Q: The target is methylated-DNA--protein-cysteine methyltransferase from teleost fish, with this sequence: MRRKALAMDEEAKPKLFRTGREMKRRRGGEGESQCTQKTISLQSPLGTIQVRGCEAGVHTIRLLMDVAPAERNDQGPGSCEVIDGSAGAGPELLRCVDWLRDYFRDPGAAGGPLLPRLHHPTLRGDSFSSRVLRTLLQEVRFGETVSYKRLAEMAGNPRAVRAVGGAMRRNPVPLVIPSHRVVPSSGPSGAYMGGRGNHLKVWLLAHERPGG

The starting binder is an antibody Fv: VH: EVQLQESGPSLVKPSQTLSLTCSVTGDPLSLFDWSWIRKFPGNKLEYMGYISYNGNTYYHPSLKSRISITRDTSKNQHYLQLSSVTTEDTATYYCANQAGEYWGEGTLVTVSA VL: DIVLTQSPATLSVTPGDSVSLSCRASQSVSNKLHWYQQKSHESPRLLIKYADMRVSGIPSRFSGSGSGTDFTLSINSVETEDFGMYFCQQSNSYPLTFGGGTKLEIK

The predicted pose of the binder on its target:
């Protein structure tokens, strides 16, 4: 049985006994203050993946980087399986699990799995970061790559290359929104997750390489 | 606040191509997989196919030789084309997201000489 | 193709009655069975997804149950706005298919 109180930082109801002021610099997305979030943990060729979200959709995907990625040519299955948290999980989290399983096992199958709904404030609205992430999701397919400069152009501001890099670093749902496919125009594959995930980016690009 | 609206002709002659447009408003992310469903006289529903958020398509096997679903992400529109229609294609046509959460109002298309 | 058989074809009831609508699949669809309502001159409305998950905004008098091949939509204390067609739909296997529907009508 178990822990439940941890998930109840705030249910949607403000505390009447607290008089602290709300922060004005930043707002959560539409459902942050009202969302009851759940977490599913999966094992994968990249180590542990955590999918967190609510009934409205997936909020975040975290790559914990707790083990080295599996070898690309490993004869074992490229499996992605639930370790914990699936009991009582809503359909969008489960859809995300199915999406991840297909990504590692049989990417590019015709029809593909259904995209889970995404419910993170960075992905809502019409900010440049939102346009960058949406453009990346819609236009850069499995096995393709795009330069930071080209993605800035596609998202409507060819001068905003550094902002594209910021959007990649703050991508709340890696893998589903494929920031690993954004690479420098020349040189190595570039940084991933602030530099700590560079080896994951190399693995992901190799996983998606044609013939490979 | 997501809204879908079908548009296109209400009458099509046999052997012609039926072309419909689905216009989507209220979804700035444009990340849904978009489906076409039709309802025949007699209340039979048929799932015709979809186009995914990244442009991949699936078509019902019985329609595969005659159907095309395409999109224009800049206009938030997706399109159905069904070639070589017969009177058996008379139905109300709906666009919807793949999960069935949002539906257009539907448009009746009659195929007759 | 997975055939979904809905029964009864028509169900006549008085407001306030409680009813159950059946959907049987020709092979297992796991929990990937969804229920829609369609009233005259309206588009389908999703009521229940994944066998038992009520969609936000759907009244609590609607509930779903079942798994595998046998599924039930229950309406506790039918209201006048509930009359219309009810369809089940499976998303386990392509092609995606609908049941033939159950008409819920006033007695």
């Amino acid at each position: 049985m178990r822990r439940k109180a941890l998930a109840m930082d705030e249910e949607a109801k403000p505390k009447l006994f607290r008089t602290g002021r709300e922060m004005k610099r930043r707002r959560g997305g539409e459902g942050e203050s009202q969302c009851t979030q759940k977490t599913i943990s999966l094992q994968s060729p990249l180590g542990t993946i955590q999918v967190r979200g609510c009934e409205a959709g997936v909020h975040t995907i975290r790559l914990l980087m707790d083990v080295a990625p599996a070898e690309r040519n490993d004869q074992g299955p490229g499996s992605c399986e639930v370790i914990d948290g699936s009991a009582g999980a809503g359909p969008e989290l489960l859809r995300c699990v199915d999406w991840l399983r297909d990504y590692f096992r049989d990417p590019g199958a015709a029809g593909g799995p259904l995209l889970p709904r995404l419910h993170h404030p960075t992905l809502r609205g019409d900010s440049f970061s939102s346009r960058v992430l949406r453009t990346l999701l819609q236009e850069v397919r499995f096995g393709e790559t795009v330069s930071y400069k080209r993605l800035a152009e596609m998202a409507g501001n060819p001068r905003a290359v550094r902002a594209v890099g910021g959007a990649m670093r703050r991508n709340p749902v890696p893998l589903v929104i494929p920031s690993h496919r954004v690479v420098p125009s020349s040189g190595p594959s570039g940084a991933y997750m602030g530099g700590r995930g560079n080896h994951l980016k190399v693995w992901l690009l190799a996983h998606e390489r044609p013939g490979g | 606040e997501v809204q879908l609206q079908e548009s296109g002709p209400s009458l099509v002659k046999p052997s012609q191509t039926l072309s419909l447009t689905c216009s989507v408003t209220g979804d700035p992310l444009s990340l849904f997989d978009w489906s076409w469903i039709r309802k025949f006289p007699g209340n039979k529903l048929e799932y015709m196919g979809y186009i995914s958020y990244n442009g991949n398509t699936y078509y019902h096997p019985s329609l595969k030789s005659r159907i095309s679903i395409t999109r224009d992400t800049s206009k938030n529109q997706h399109y159905l084309q069904l070639s070589s229609v017969t009177t058996e294609d008379t139905a109300t046509y709906y666009c919807a997201n793949q999960a069935g959460e949002y539906w257009g109002e539907g448009t009746l298309v009659t195929v007759s000489a | 193709d997975i055939v979904l058989t809905q029964s009864p074809a028509t169900l006549s009831v008085t407001p306030g009655d409680s009813v159950s609508l059946s959907c049987r699949a020709s092979q297992s669809v796991s929990n990937k069975l969804h229920w829609y309502q369609q009233k005259s001159h309206e588009s389908p409305r999703l009521l229940i997804k994944y066998a038992d998950m009520r969609v936000s905004g759907i009244p609590s008098r609607f509930s779903g149950s079942g798994s595998g091949t046998d599924f039930t939509l229950s309406i506790n204390s039918v209201e006048t706005e509930d009359f219309g067609m009810y369809f089940c739909q499976q998303s386990n296997s392509y092609p995606l298919t609908f049941g033939g529907g159950t008409k819920l009508e006033i007695k």

A: All structures and outcomes here are computed, not measured in an experiment.

Q: Numbering sequentially along each chain, VH L29 in CDR-H1 rests against target R134. If VH L29M is made, does binding suffer?

A: No, predicted binding improves greatly. The methionine stays against R134 while the binder settles into a new position, where VH F32 meets target L115 and R134, and VH Y53 hydrogen-bonds to target W99. The flexible side chain may permit a closer fit for these aromatics. This becomes the baseline.

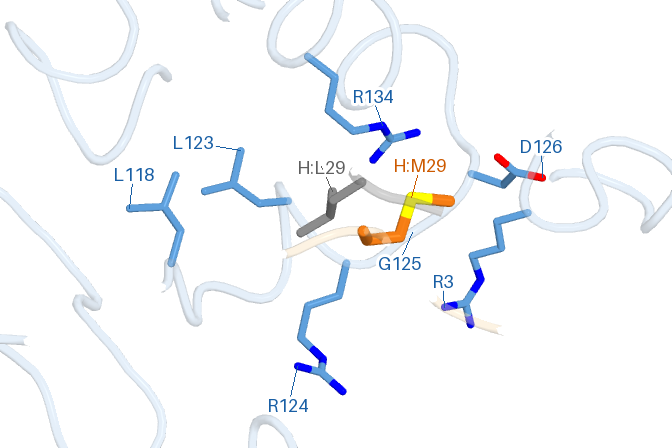
VH L29M near target R124, G125, D126 and R134, with the old side chain gray, the new one orange and target residues blue. These views use one predicted model apiece and draw its polar contacts as dashes; the text counts only contacts that most of the models share.

Q: VH N56 in CDR-H2 hydrogen-bonds to target R141. What verdict would you give VH N56K?

A: Unfavourable; predicted binding drops sharply. The lysine finds no lasting partner, and the binder moves, losing contacts that include VH F32 with target R134 and VH Y53 with target W99. Giving up the bond to R141 may unsettle this arrangement. The baseline keeps asparagine.

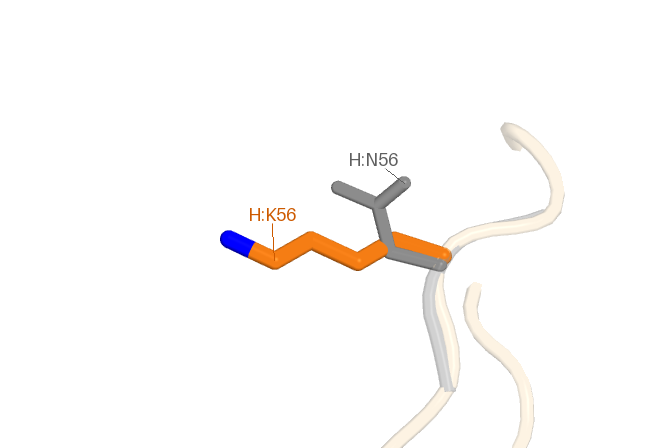
VH N56K, with the old binder laid onto the new pose and no target residue near enough to draw.

Q: VH D27 in CDR-H1 has no stable contact with the target. Would VH D27E outcompete the baseline?

A: No, it is predicted to lose. The glutamate also makes no stable contact, but the binder repositions. VL K32 gains a salt bridge to target D98, while VH F32 leaves target L115, VH Y50 leaves target L114, and VH E101 approaches the like-charged target E92. Those costs may outweigh the gain.

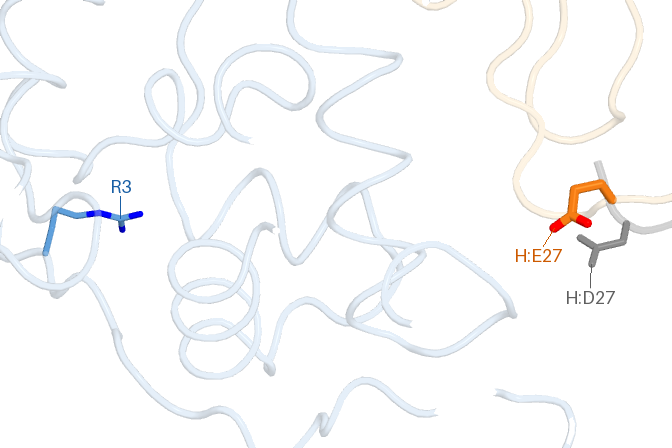
VH D27E beside target R3.

Q: VL Y50 in CDR-L2 lies against target P91 and hydrogen-bonds to target R95. True or false: VL Y50A boosts affinity.

A: False; predicted affinity falls steeply, and the binder can no longer be placed with confidence. Alanine has neither a ring to cover the proline nor a hydroxyl for hydrogen bonding, which probably removes an anchor.

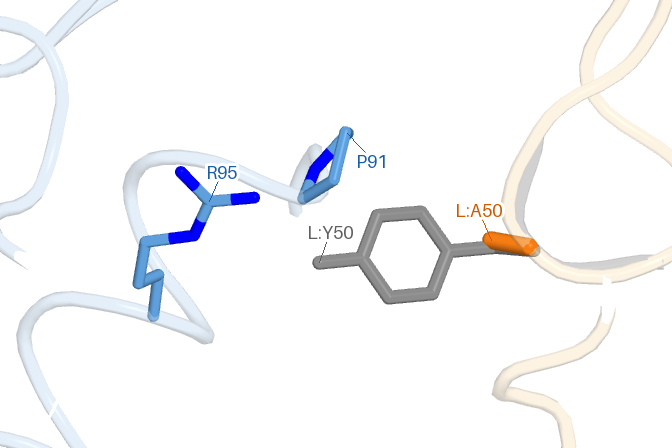
VL Y50A laid onto the earlier pose, with target P91 and R95.

Q: VH D33 grazes target L114 and L115, and VH A99 in CDR-H3 has no persistent contact. If VH D33V and VH A99W are made together, does binding suffer?

A: Yes, predicted binding suffers badly, and no reliable binding arrangement emerges. Tryptophan may be too bulky, or the aspartate may support the loop, but the effects cannot be separated. Neither mutation is kept.

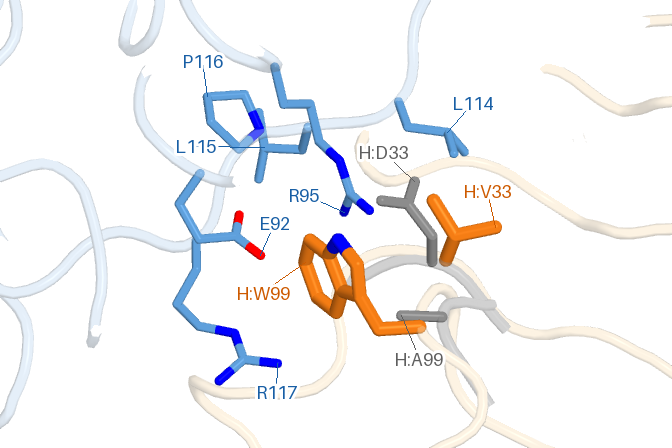
VH D33V and VH A99W laid onto the earlier pose, near target L114, L115, P116 and R117.

Q: VH L31 in CDR-H1 only brushes target R117. What is your verdict on VH L31Q?

A: Strongly unfavourable for predicted binding, with the binder's placement now uncertain. So light a contact does not explain the loss. Perhaps the nonpolar leucine helps shape CDR-H1 in a way glutamine cannot.

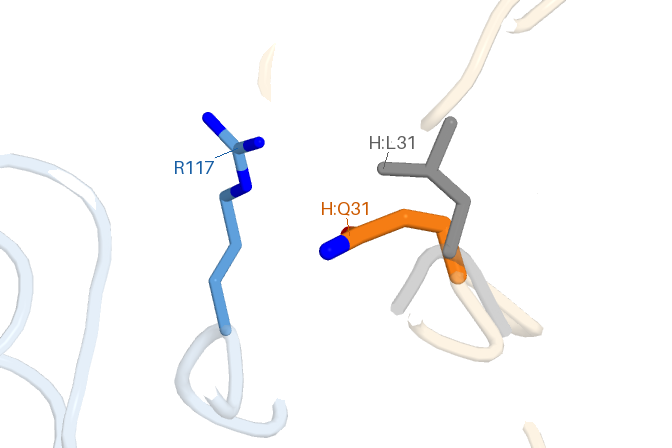
VH L31Q beside target R117.

Q: VH E101 in CDR-H3 forms a salt bridge with target R117. Would VH E101G outcompete the baseline?

A: No, it is expected to lose heavily, and the model offers no dependable complex. Glycine removes the negative charge that pairs with the arginine and may also loosen the loop.

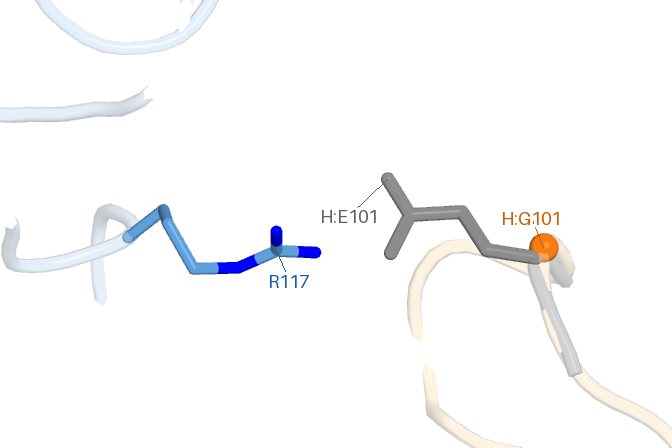
VH E101G laid onto the earlier pose, with target R117.

Q: VH S30 in CDR-H1 sits against target R117. True or false: VH S30N raises affinity.

A: True, predicted affinity goes up. The asparagine's backbone hydrogen-bonds to R117, and the residue also bonds to the backbone of target L118. Its longer, polar side chain probably reaches backbone that serine cannot. VH S30N joins VH L29M in the baseline.

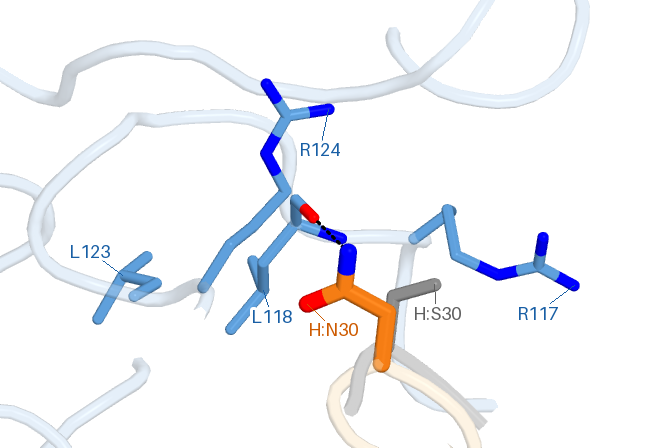
VH S30N near target R117, L118, L123 and R124.

Q: VH A99 now lightly contacts target R117. Does binding suffer with VH A99G?

A: Yes, binding is predicted to weaken. Glycine keeps that faint contact, and VH L31 even moves against R117, so the contacts do not account for the result. Extra flexibility in CDR-H3 is one possibility. Alanine stays.

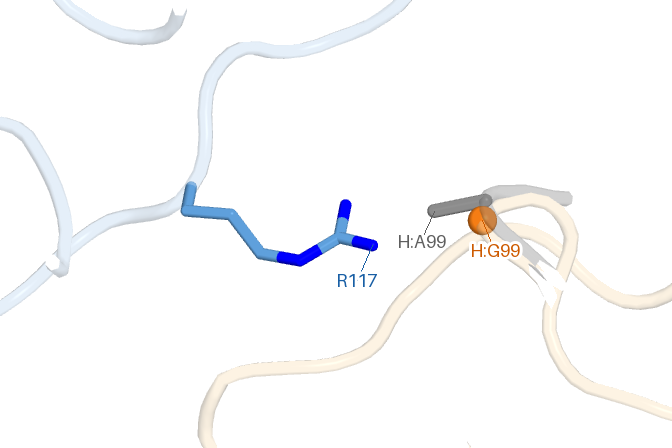
VH A99G beside target R117.

Q: VH N54 in CDR-H2 hydrogen-bonds through its backbone to target R141. How would you judge VH N54I?

A: Unfavourable; computed binding falls a long way. Isoleucine keeps the backbone bond and adds contact with target Q138, E139 and R141, while VH M29 trades target G125 for L123. A branched, hydrophobic side chain may suit this polar patch poorly despite touching more of it.

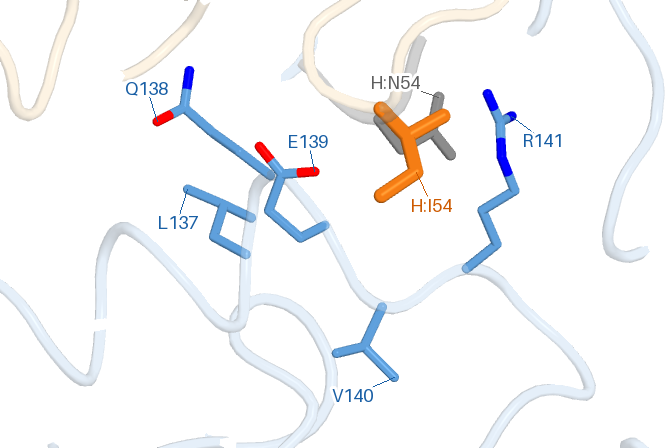
VH N54I near target Q138, E139 and R141.

Q: VH Y50 leans on target L114, while VL Y94 in CDR-L3 skims target G111, G112 and L114. Would VH Y50F with VL Y94I outcompete the baseline?

A: Yes, the prediction says it plausibly would. The phenylalanine remains on L114, the isoleucine has no regular target contact, and VH Y58 now meets target P113. A ring without a hydroxyl may suit the leucine, or the smaller VL residue may make room. Neither can be credited alone, and both enter the baseline.

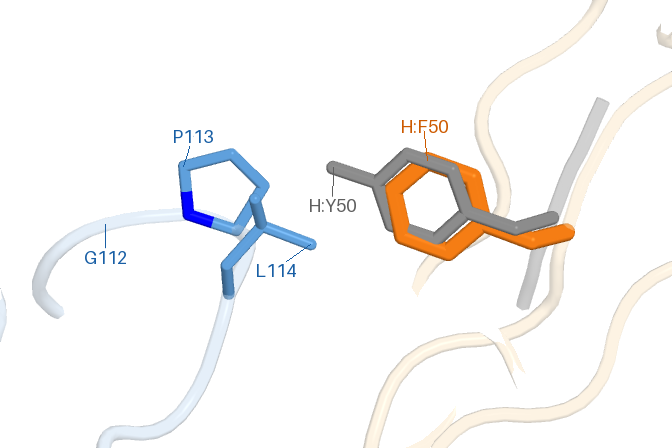
VH Y50F near target G112, P113 and L114.

Q: VH L31 still has only a glancing contact with target R117. True or false: VH L31T boosts affinity.

A: False; modelled affinity goes down. Threonine loses touch with the target, and VH M29 comes away from target G125. Both polar replacements fare worse than leucine, which fits an indirect role in shaping the loop.

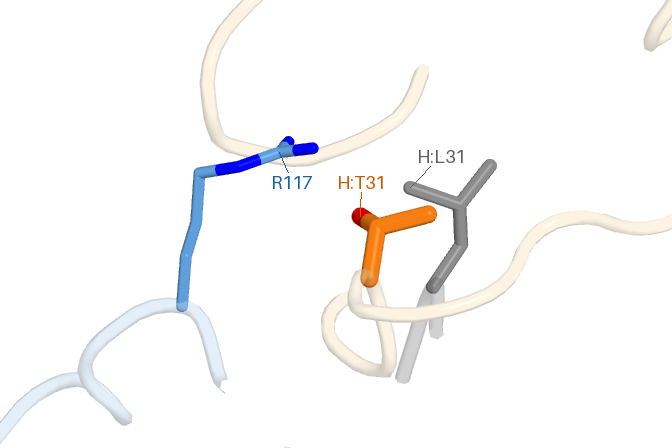
VH L31T beside target R117.

Q: VH M29 lies along target G125, D126 and R134, and VH Q98 in CDR-H3 rests on target L114. If VH M29L and VH Q98L are combined, does binding suffer?

A: Yes, predicted binding declines. The binder shifts, VH L29 meets target R124 instead, and VH L98 hardly reaches L114. VH N30 and VH Y53 find new contacts, but VH F32 leaves target L115, R134 and L137. That agrees with methionine helping to seat the phenylalanine, though VH Q98L may share the blame. The baseline keeps both existing residues.

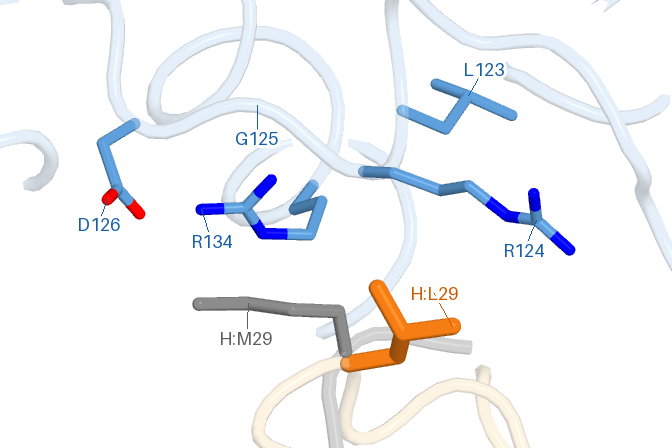
VH M29L near target R124, G125, D126 and R134.

Q: In the current baseline, VH N56 only grazes target R141. What verdict does VH N56K get here?

A: Neutral; predicted binding is essentially flat. The lysine brushes target G108 and A109, and VH S52 gains a hydrogen bond to the backbone of target P113. The same mutation may cost less now because the asparagine has no bond to R141 left to lose. The baseline is unchanged.

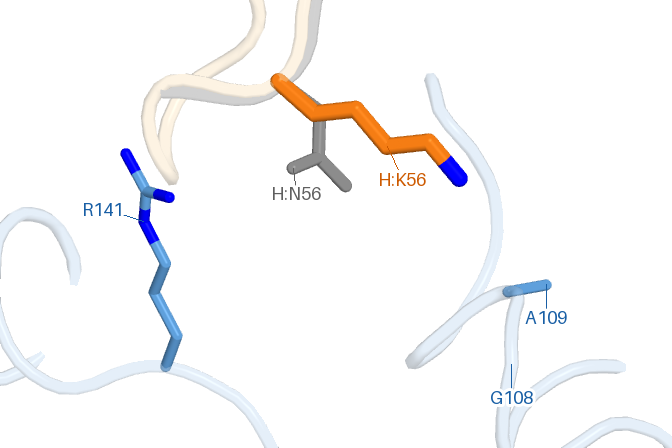
VH N56K with target G108, A109 and R141.

Q: VL Y50 still covers target P91 and hydrogen-bonds to target R95. Would VL Y50R outcompete the baseline?

A: No, it is predicted to lose. Arginine maintains contact with P91, and VH F50 gains target P113, but the bond to R95 gives way to neighbouring positive charges that probably repel. Retaining the proline contact may be why it does less harm than alanine.

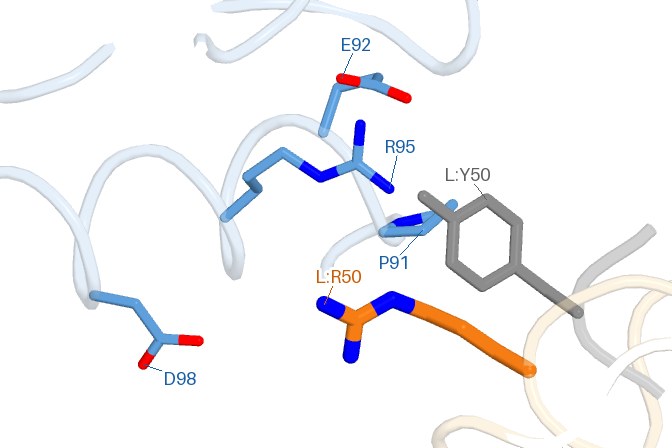
VL Y50R near target P91, E92, R95 and D98.

Q: VH F32 in CDR-H1 nestles among target L115, R134, L137 and Q138. True or false: VH F32Q increases affinity.

A: False; predicted affinity drops sharply. Glutamine merely skims target R117, the binder moves, and VH M29 loses target G125. The leucines and the carbon stretches of R134 and Q138 probably need a broad nonpolar partner. Phenylalanine stays.

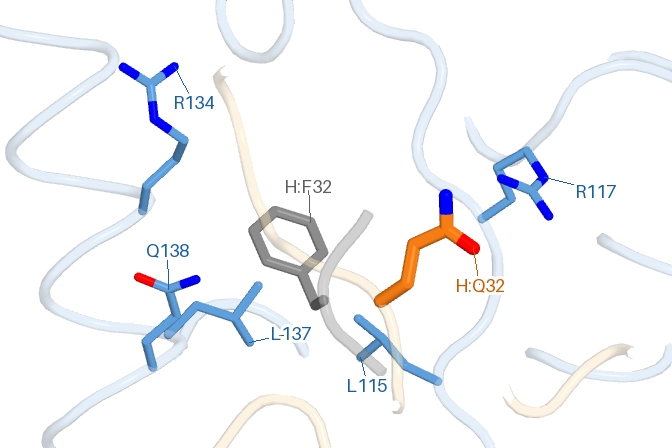
VH F32Q with target L115, R117, R134, L137 and Q138.

Q: Which candidate is best overall?

A: The one carrying VH L29M, VH S30N, VH Y50F and VL Y94I. Its modelled interface is confident, and it is predicted to bind far better than the starting design. Its sequence is: VH: EVQLQESGPSLVKPSQTLSLTCSVTGDPMNLFDWSWIRKFPGNKLEYMGFISYNGNTYYHPSLKSRISITRDTSKNQHYLQLSSVTTEDTATYYCANQAGEYWGEGTLVTVSA VL: DIVLTQSPATLSVTPGDSVSLSCRASQSVSNKLHWYQQKSHESPRLLIKYADMRVSGIPSRFSGSGSGTDFTLSINSVETEDFGMYFCQQSNSIPLTFGGGTKLEIK

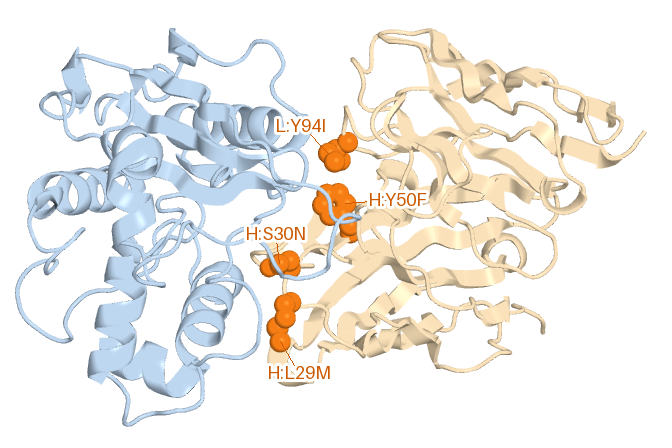
The whole final complex, with the target pale blue, the binder pale orange and side chains that differ from the start as orange spheres.

Q: What does this target want from a binder?

A: The predictions favor aromatic cover for its nonpolar patches: VH F32 among target L115, R134 and L137, VH F50 on target L114, and VL Y50 on target P91, with a hydrogen bond to R95. VH Y53 also covers target L115 and L137 while bonding to W99, though it is never varied. Flexible VH M29 suits target G125, D126 and R134, and acidic VH E101 complements target R117. Asparagine is preferred at VH 54, and at VH 30, although that residue's contacts are not prominent in the final model.

The predictions disfavor removing the ring at VH 32 or VL 50, placing a positive charge beside target R95, putting isoleucine against the polar patch around target E139, and introducing glycine at VH 99 or 101. Even residues with little contact, such as VH D27 and VH L31, appear best left alone.